Client: How does a helical binder cover a site that combines a greasy, leucine-rich helix with aromatic rings set among acidic and basic side chains? The target is a glutaredoxin domain-containing protein from Vitis, and the design is a 91-residue minibinder with two helices.

Target sequence: MKCGITLTLFVLTASLCLPSSAAADHSSSDAAADFVKKTISSHKIAIFSKSYCPYCKRAKAVFKELNQVPYVVELDQREDGWNIQDALSGMVGRRTVPQVFINGKHIGGSDDTVEAYQSGDLAKLLGIAEEDSDDL

Starting binder: DFYLIIQIILLIIIHIHYKIQKKAIKRKMKRKLRKLRKEYKSEMKQAESEEMRRKIREDNRRNYRKIRRKARMALKALKIQYILHVILVLA

A model of the two together, with the target as the first chain:
Amino acid sequence: MKCGITLTLFVLTASLCLPSSAAADHSSSDAAADFVKKTISSHKIAIFSKSYCPYCKRAKAVFKELNQVPYVVELDQREDGWNIQDALSGMVGRRTVPQVFINGKHIGGSDDTVEAYQSGDLAKLLGIAEEDSDDL
Amino acid sequence: DFYLIIQIILLIIIHIHYKIQKKAIKRKMKRKLRKLRKEYKSEMKQAESEEMRRKIREDNRRNYRKIRRKARMALKALKIQYILHVILVLA
Repeated sequence: MKCGITLTLFVLTASLCLPSSAAADHSSSDAAADFVKKTISSHKIAIFSKSYCPYCKRAKAVFKELNQVPYVVELDQREDGWNIQDALSGMVGRRTVPQVFINGKHIGGSDDTVEAYQSGDLAKLLGIAEEDSDDL
Repeated sequence: DFYLIIQIILLIIIHIHYKIQKKAIKRKMKRKLRKLRKEYKSEMKQAESEEMRRKIREDNRRNYRKIRRKARMALKALKIQYILHVILVLA
């Protein structure tokens, strides 16, 4: 006789325990974080960039001078670019672009990349400054 | 009647849950829009050409529409869920 109320309570309890909107947001945020981690670990040089940003163009030019081809993620050209930028900011502490990674190590932005290039540290990280060590 | 009291309590719970979730969705959207506006202003300050300003405006408009669309779809889904829960309690 009262099975409808019992079924109603069970279904309602299950529905209220499943915040589908919040779960969808967490799943999308987790996917962006996984993409960032995978991109950093899968590529020797990874640059998170916006196609119109002059600082991003400067950072890319550094690798061109070293005859290196970075893997570039253009956040302004992706549907999930905003989410990727949010996930990246959680890892590096700011939303600014560019963000440069070499061999999984965060180098920093444009200024950090240029400084590492000028000091020779970038060439060492990339394994292209081996001439002096092999003369012995 | 015991079952009528249970129905009234469930309707109150469903309504309160709806109001709380609705407010949370709107607050989340407003936070994202503030972040977008701050980033837009920063990028426009650094812009050196009209072509670059145009691309910044285009990227900002696209993200603005995405943020609002996502919030609108979440509110729509929440309203449908609310209506279904009310119907279920009254059955």

Consultant: It has to bury nonpolar surface while accommodating the charges around it. Every structure and binding effect here is a prediction, with no measurement behind it. Each mutant is compared with the template, meaning the best design so far. Swaps are always in the binder, and because they come in groups, their individual effects can only be inferred.

Client: What does I6W+H17L+K55V do?

Consultant: Predicted affinity decreases sharply. In the template, binder I6 grazes target L9, H17 rests against target L16, and K55 lies on target Y52. The mutant has no reliable placement on the target, so there are no new contacts to explain the loss. The starting design remains the template.

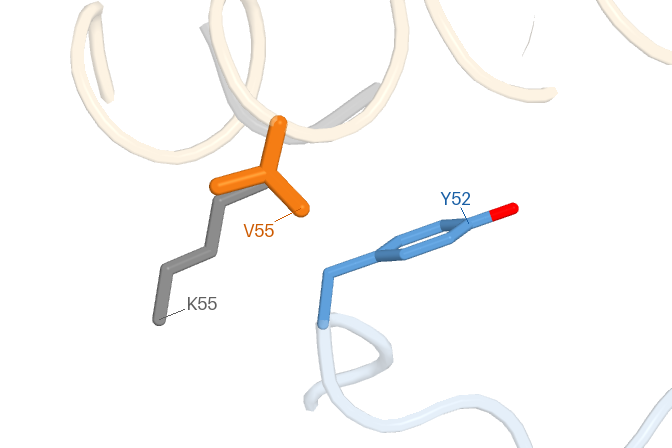
Binder swap K55V beside target Y52, with the old side chain gray, the new one orange and target residues blue. These views use one predicted model apiece and draw its polar contacts as dashes; the text goes by what most predictions agree on, which may be fewer bonds.

Client: How about K35I+K70N+A74S?

Consultant: This mutant ranks better and becomes the template. On the first helix, binder K35 pairs with target D86 but also holds a positive charge near target R95. Isoleucine keeps the packing against target W82 and R95 without that repulsion, which may outweigh the lost salt bridge. N70 gives up a bridge to target D25, and position 74 still only brushes target S21. The gain also comes despite binder E39 losing its links to target K50 and Q85.

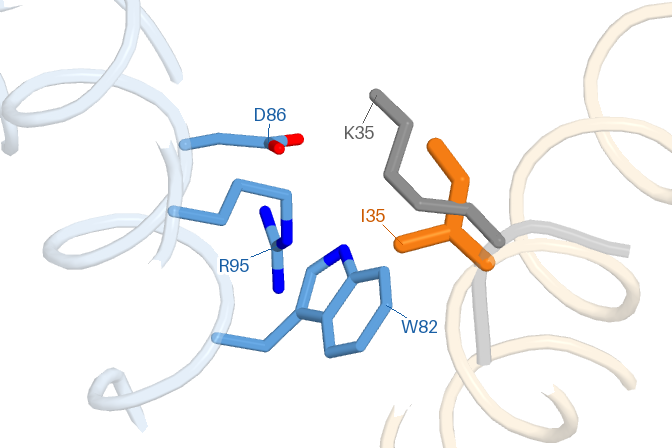
Binder swap K35I with target W82, D86 and R95.

Client: What comes of Y3E+A24L+E50K?

Consultant: Predicted affinity is essentially unchanged, and the template stays. Binder Y3 leans on target I5, whereas glutamate only skims target M1 and I5. Positions 24 and 50 have no lasting contact before or after. The ring at position 3 appears dispensable.

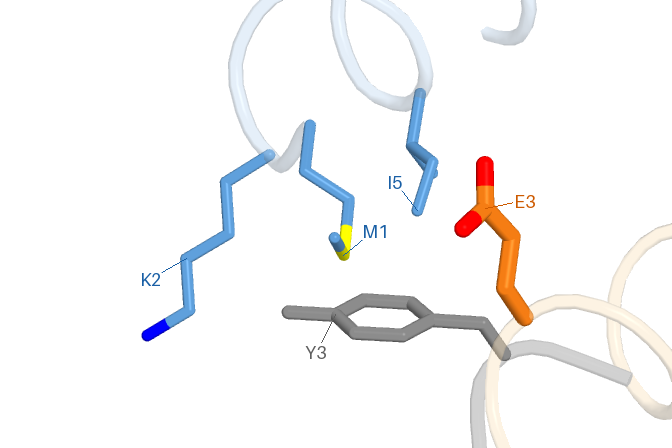
Binder swap Y3E near target M1, K2 and I5.

Client: And K28E+R31Q+D59I?

Consultant: It is far inferior by the score. K28E turns a salt bridge with target D25 into a meeting of two negative charges. On the second helix, I59 still touches target Y52 and D76, but lacks the aspartate's hydrogen bond to Y52 and its bridge to target K50. Position 31 stays out of contact, so the charge reversal and a greasy residue in a polar spot are the likelier causes.

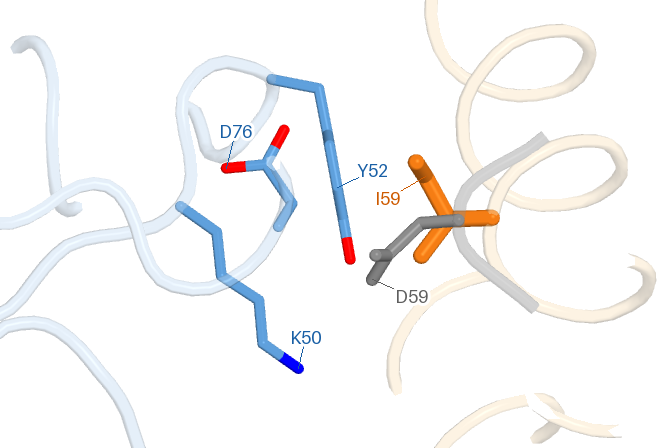
Binder swap D59I among target K50, Y52 and D76.

Client: Where does Y3R+E39Y+D59E land?

Consultant: It ranks far worse. Y39 stays against target R95 but loses the glutamate's salt bridge to it, and position 3 moves from target I5 to M1. E59 keeps both polar links to target K50 and Y52, yet the binder shifts on the target. The missing charge pair or the extra length at 59 could be responsible.

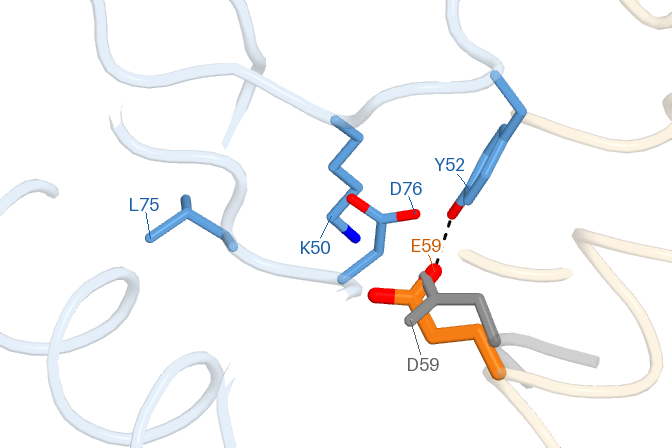
Binder swap D59E with target K50, Y52, L75 and D76.

Client: What happens with E43K+M52F+V89A?

Consultant: There is a large decrease in predicted affinity. Binder E43 pairs with target K50 and both packs against and hydrogen-bonds to target Y52. Lysine keeps the hydrogen bond but confronts target K50 with a like charge, which is the most plausible cost. F52 covers target Y52 and P54 as methionine does, and position 89 remains marginal.

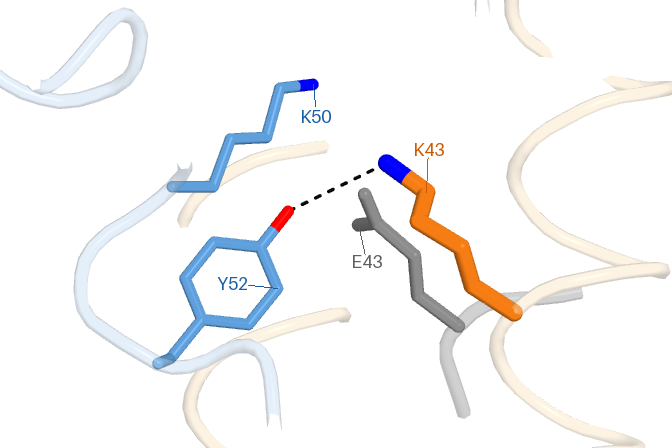
Binder swap E43K beside target K50 and Y52.

Client: How does A24L+R57K+K66V fare?

Consultant: Predicted affinity increases, and all three swaps enter the template. Positions 24 and 57 stay off the target. V66 loses the lysine's hydrogen bond to the backbone of target E79, but binder R65 now forms a salt bridge with that glutamate and binder R62 settles against it. Removing the lysine may give these arginines better access. Binder L78 also gains contact with target S21.

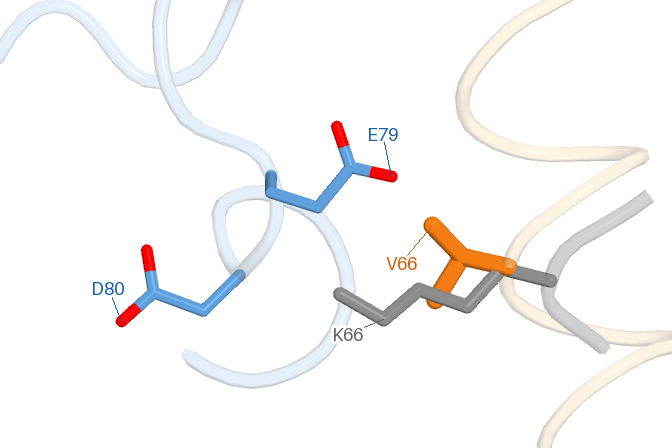
Binder swap K66V near target E79 and D80.

Client: What about I14V+R62K+H85N?

Consultant: It ranks about level, so the template is kept. V14 still reaches target L12. Binder R62 hydrogen-bonds to the target backbone at D76 and R78, and lysine does similar work at L75 and R78. N85 packs less widely than histidine but retains target L12 and the hydrogen bond to target S15, which binder Q81 now bonds to as well. These look like even trades.

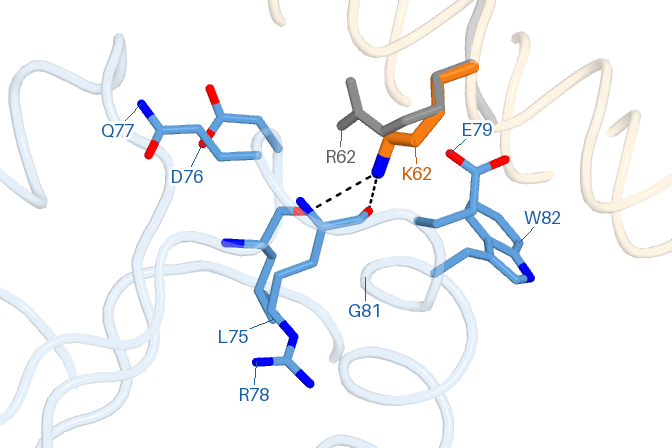
Binder swap R62K along the target stretch that includes L75, D76, R78 and E79.

Client: What is the effect of L36Y+E43D+S74N?

Consultant: The mutant ranks far worse. D43 keeps the negative charge but is a carbon shorter, losing the bridge to target K50 and the hydrogen bond to target Y52, so reach seems to matter. Y36 stays on target W82 and adds a hydrogen bond to target Q85, while binder I35 loses its hold on W82, perhaps through crowding. N74 sits more firmly on target S21 as binder L78 leaves it.

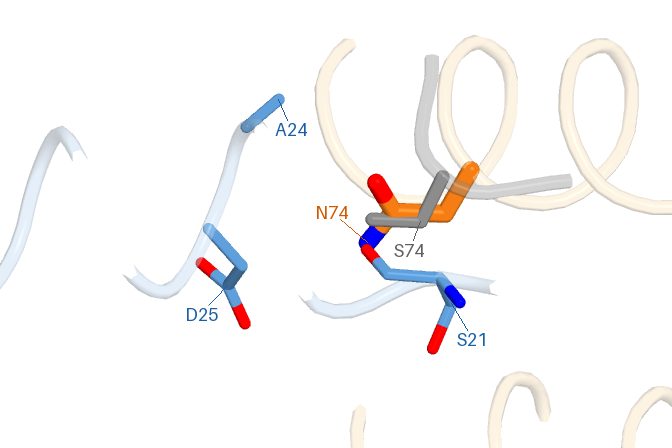
Binder swap S74N with target S21, A24 and D25.

Client: And L36F+R62L+A77V?

Consultant: Predicted affinity decreases steeply. L62 touches target E79, but its side chain cannot donate the arginine's hydrogen bonds to the backbone of target D76 and R78. The bridge from binder R65 to target E79 disappears too. F36 remains against target W82, and V77 loses a faint contact with target S21. A loosened grip on the loop is a reasonable explanation, though the ring at 36 may contribute.

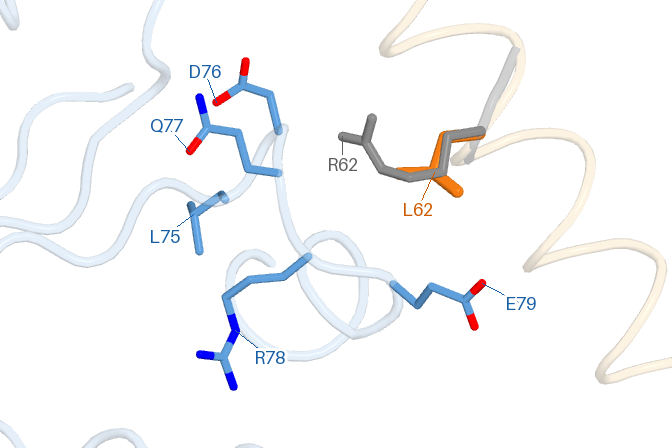
Binder swap R62L beside the target loop from L75 to E79.

Client: How does K28R+M52L+K55M compare?

Consultant: It is inferior by the score. Although still positive, R28 does not keep the lysine's salt bridge to target D25. L52 holds target Y52 but loses target P54, which the longer methionine reaches. M55 lies on target Y52 much as lysine does. A new hydrogen bond from binder S74 to target D25 apparently falls short of compensating.

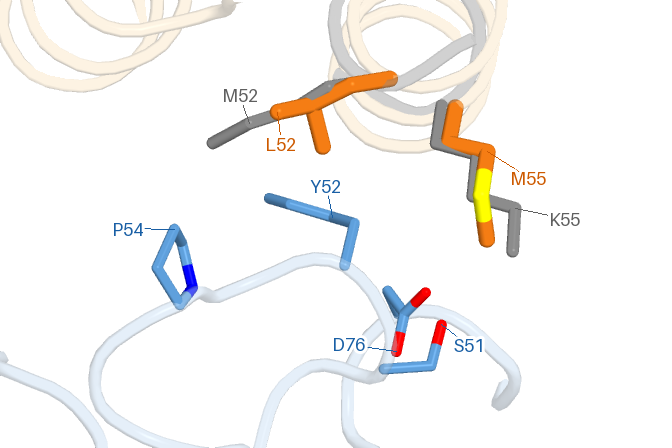
Binder swaps M52L+K55M with target S51, Y52, P54 and D76.

Client: What does K28S+I35V+D59H give?

Consultant: It ranks worse. The short, neutral S28 cannot form a salt bridge with target D25. H59 rests among target K50, Y52 and D76 without either of the aspartate's polar links. V35 retains target W82 and R95, so the contacts point more toward positions 28 and 59.

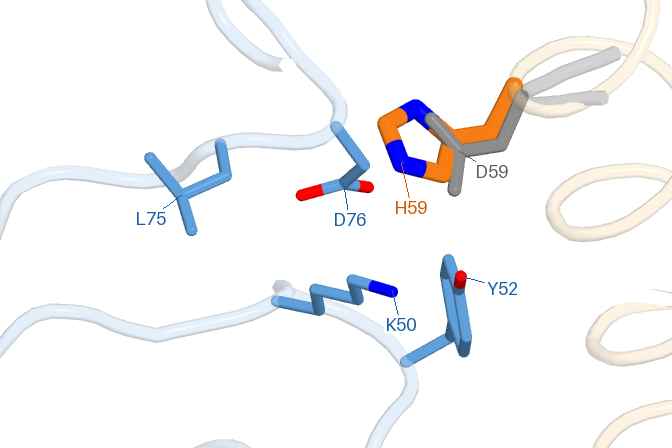
Binder swap D59H among target K50, Y52, L75 and D76.

Client: What about I56M+N63K+L88Y?

Consultant: Predicted affinity decreases. Binder N63 lies against target W82, whereas lysine leaves that ring and brings its positive charge near target K50. Y88 keeps target T8 and V11 but loses L12, suggesting that leucine fits this greasy helix better. M56 preserves contact with target Y52. Binder R62 and R65 also let go of target E79, so several losses may add up.

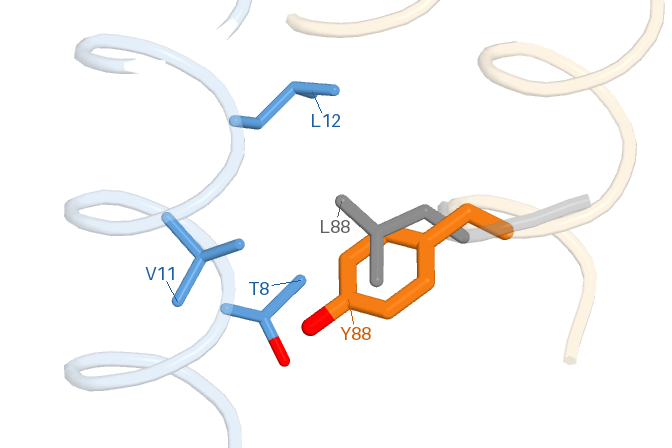
Binder swap L88Y against target T8, V11 and L12.

Client: How does Y3E+L36N+D59N turn out?

Consultant: It is superior by the score and becomes the template. N59 gives up the salt bridge to target K50 and the packing against target Y52, but keeps the hydrogen bond to Y52 and contact with target D76. A neutral amide may sit more comfortably than aspartate beside that acidic residue. N36 still lies on target W82, and E3 touches target M1 and I5 in place of K2 and I5. No single swap can take the credit.

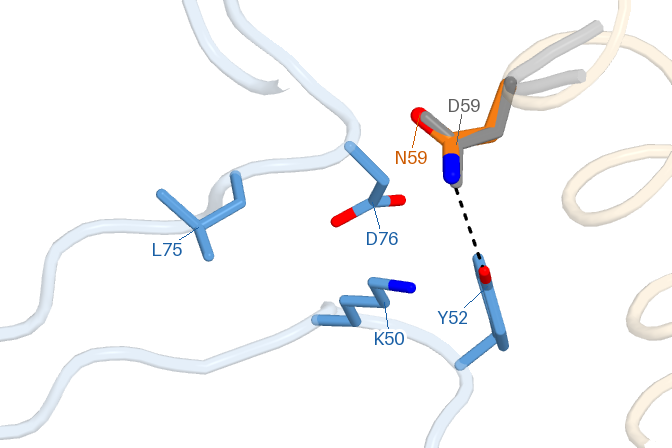
Binder swap D59N with target K50, Y52, L75 and D76.

Client: What follows from I14V+I35H+M73I?

Consultant: This mutant ranks worse. H35 keeps target W82 but loses target R95, where isoleucine spans both. V14 still meets target L12, as in the earlier level-ranking mutant, and I73 drops a glancing contact with target A24. Poorer packing at 35 is a plausible cause, even though binder E39 regains its bridge to target K50.

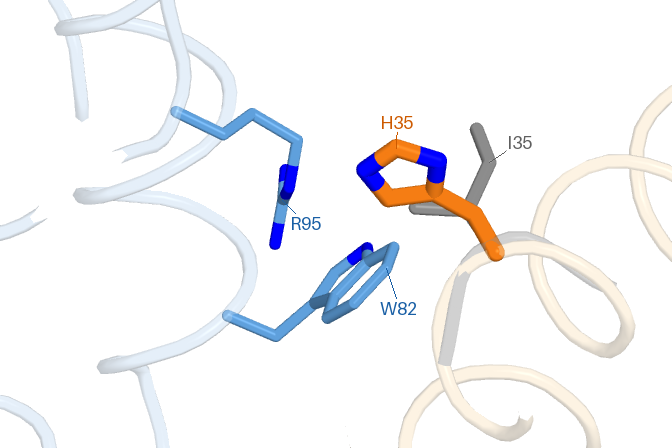
Binder swap I35H beside target W82 and R95.

Client: And K38R+R54E+Y64H?

Consultant: Predicted affinity holds about steady, and the swaps are not carried forward. None of these positions has a persistent target contact with either side chain, which probably explains why even the charge reversal at 54 is tolerated.

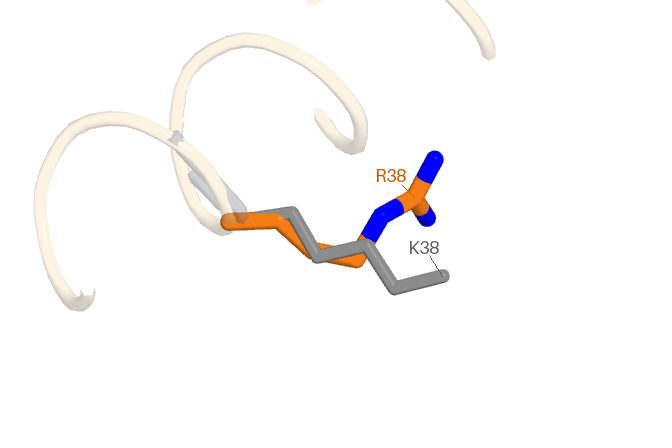
Binder swap K38R, with no target residue near enough to be drawn.

Client: What does L4A+Q46M+K55A do?

Consultant: It roughly ties with the template, which stays. A55 still touches target Y52, suggesting that the lysine's length and charge add little there. M46 gains contact with target Y55 without evident net benefit, and position 4 remains away from the interface.

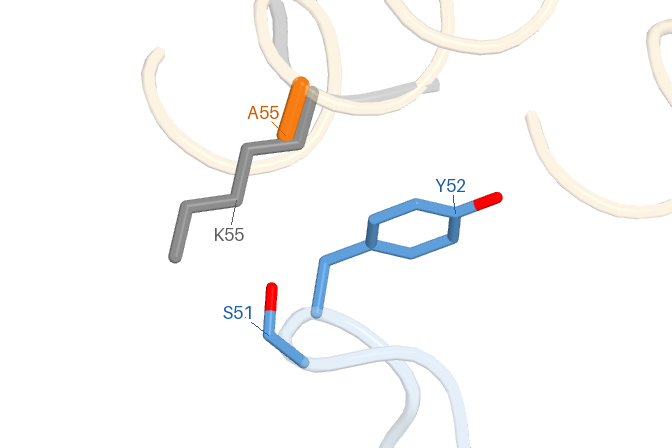
Binder swap K55A near target S51 and Y52.

Client: Which design is best overall?

Consultant: It is the template carrying K35I+K70N+A74S, A24L+R57K+K66V and Y3E+L36N+D59N. It ranks far better than the start, and its interface is predicted with confidence.

Its sequence: DFELIIQIILLIIIHIHYKIQKKLIKRKMKRKLRINRKEYKSEMKQAESEEMRRKIKENNRRNYRVIRRNARMSLKALKIQYILHVILVLA

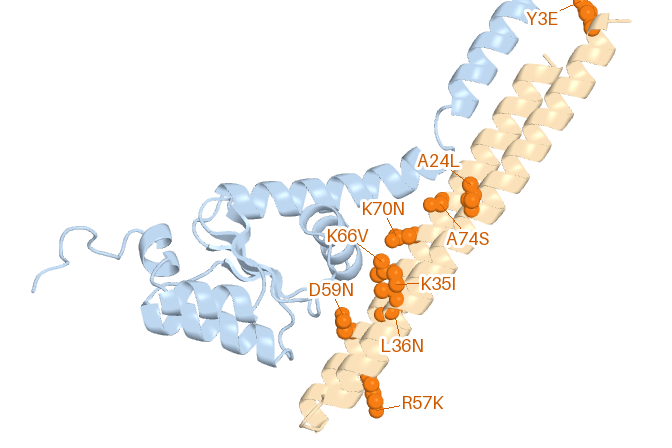
The whole final complex, with the target pale blue, the binder pale orange and side chains that differ from the start as orange spheres.

Client: So what does this target want from a binder?

Consultant: The predictions favor close packing around its two aromatic residues, W82 and Y52, with charges suited to their neighbors. Target W82 is surrounded by binder K32, I35, N36, N63 and I67. Position 35 seems to want a nonpolar side chain that also reaches target R95, while 36 accepts leucine or asparagine. Around target Y52, the favored binder residues are a glutamate at 43 long enough to reach target K50, a methionine at 52 that extends to target P54, and a short hydrogen-bonding residue at 59, which need not be charged.

The modelled salt bridges join binder K28, K32 and E39 to target D25, D86 and R95, respectively, and binder R62 and R65 to target E79. Position 62 appears to need a long donor for the loop backbone, either arginine or lysine. Binder L10, I14, H17, H85 and L88 cover the target's greasy helix, with some latitude at 14 and 85.

Allowing for the grouped swaps, the predictions argue against like charges facing target D25 or K50, replacing the lysine at binder 28, shortening 43, aromatic rings at 36, and purely nonpolar side chains at 59 or 62.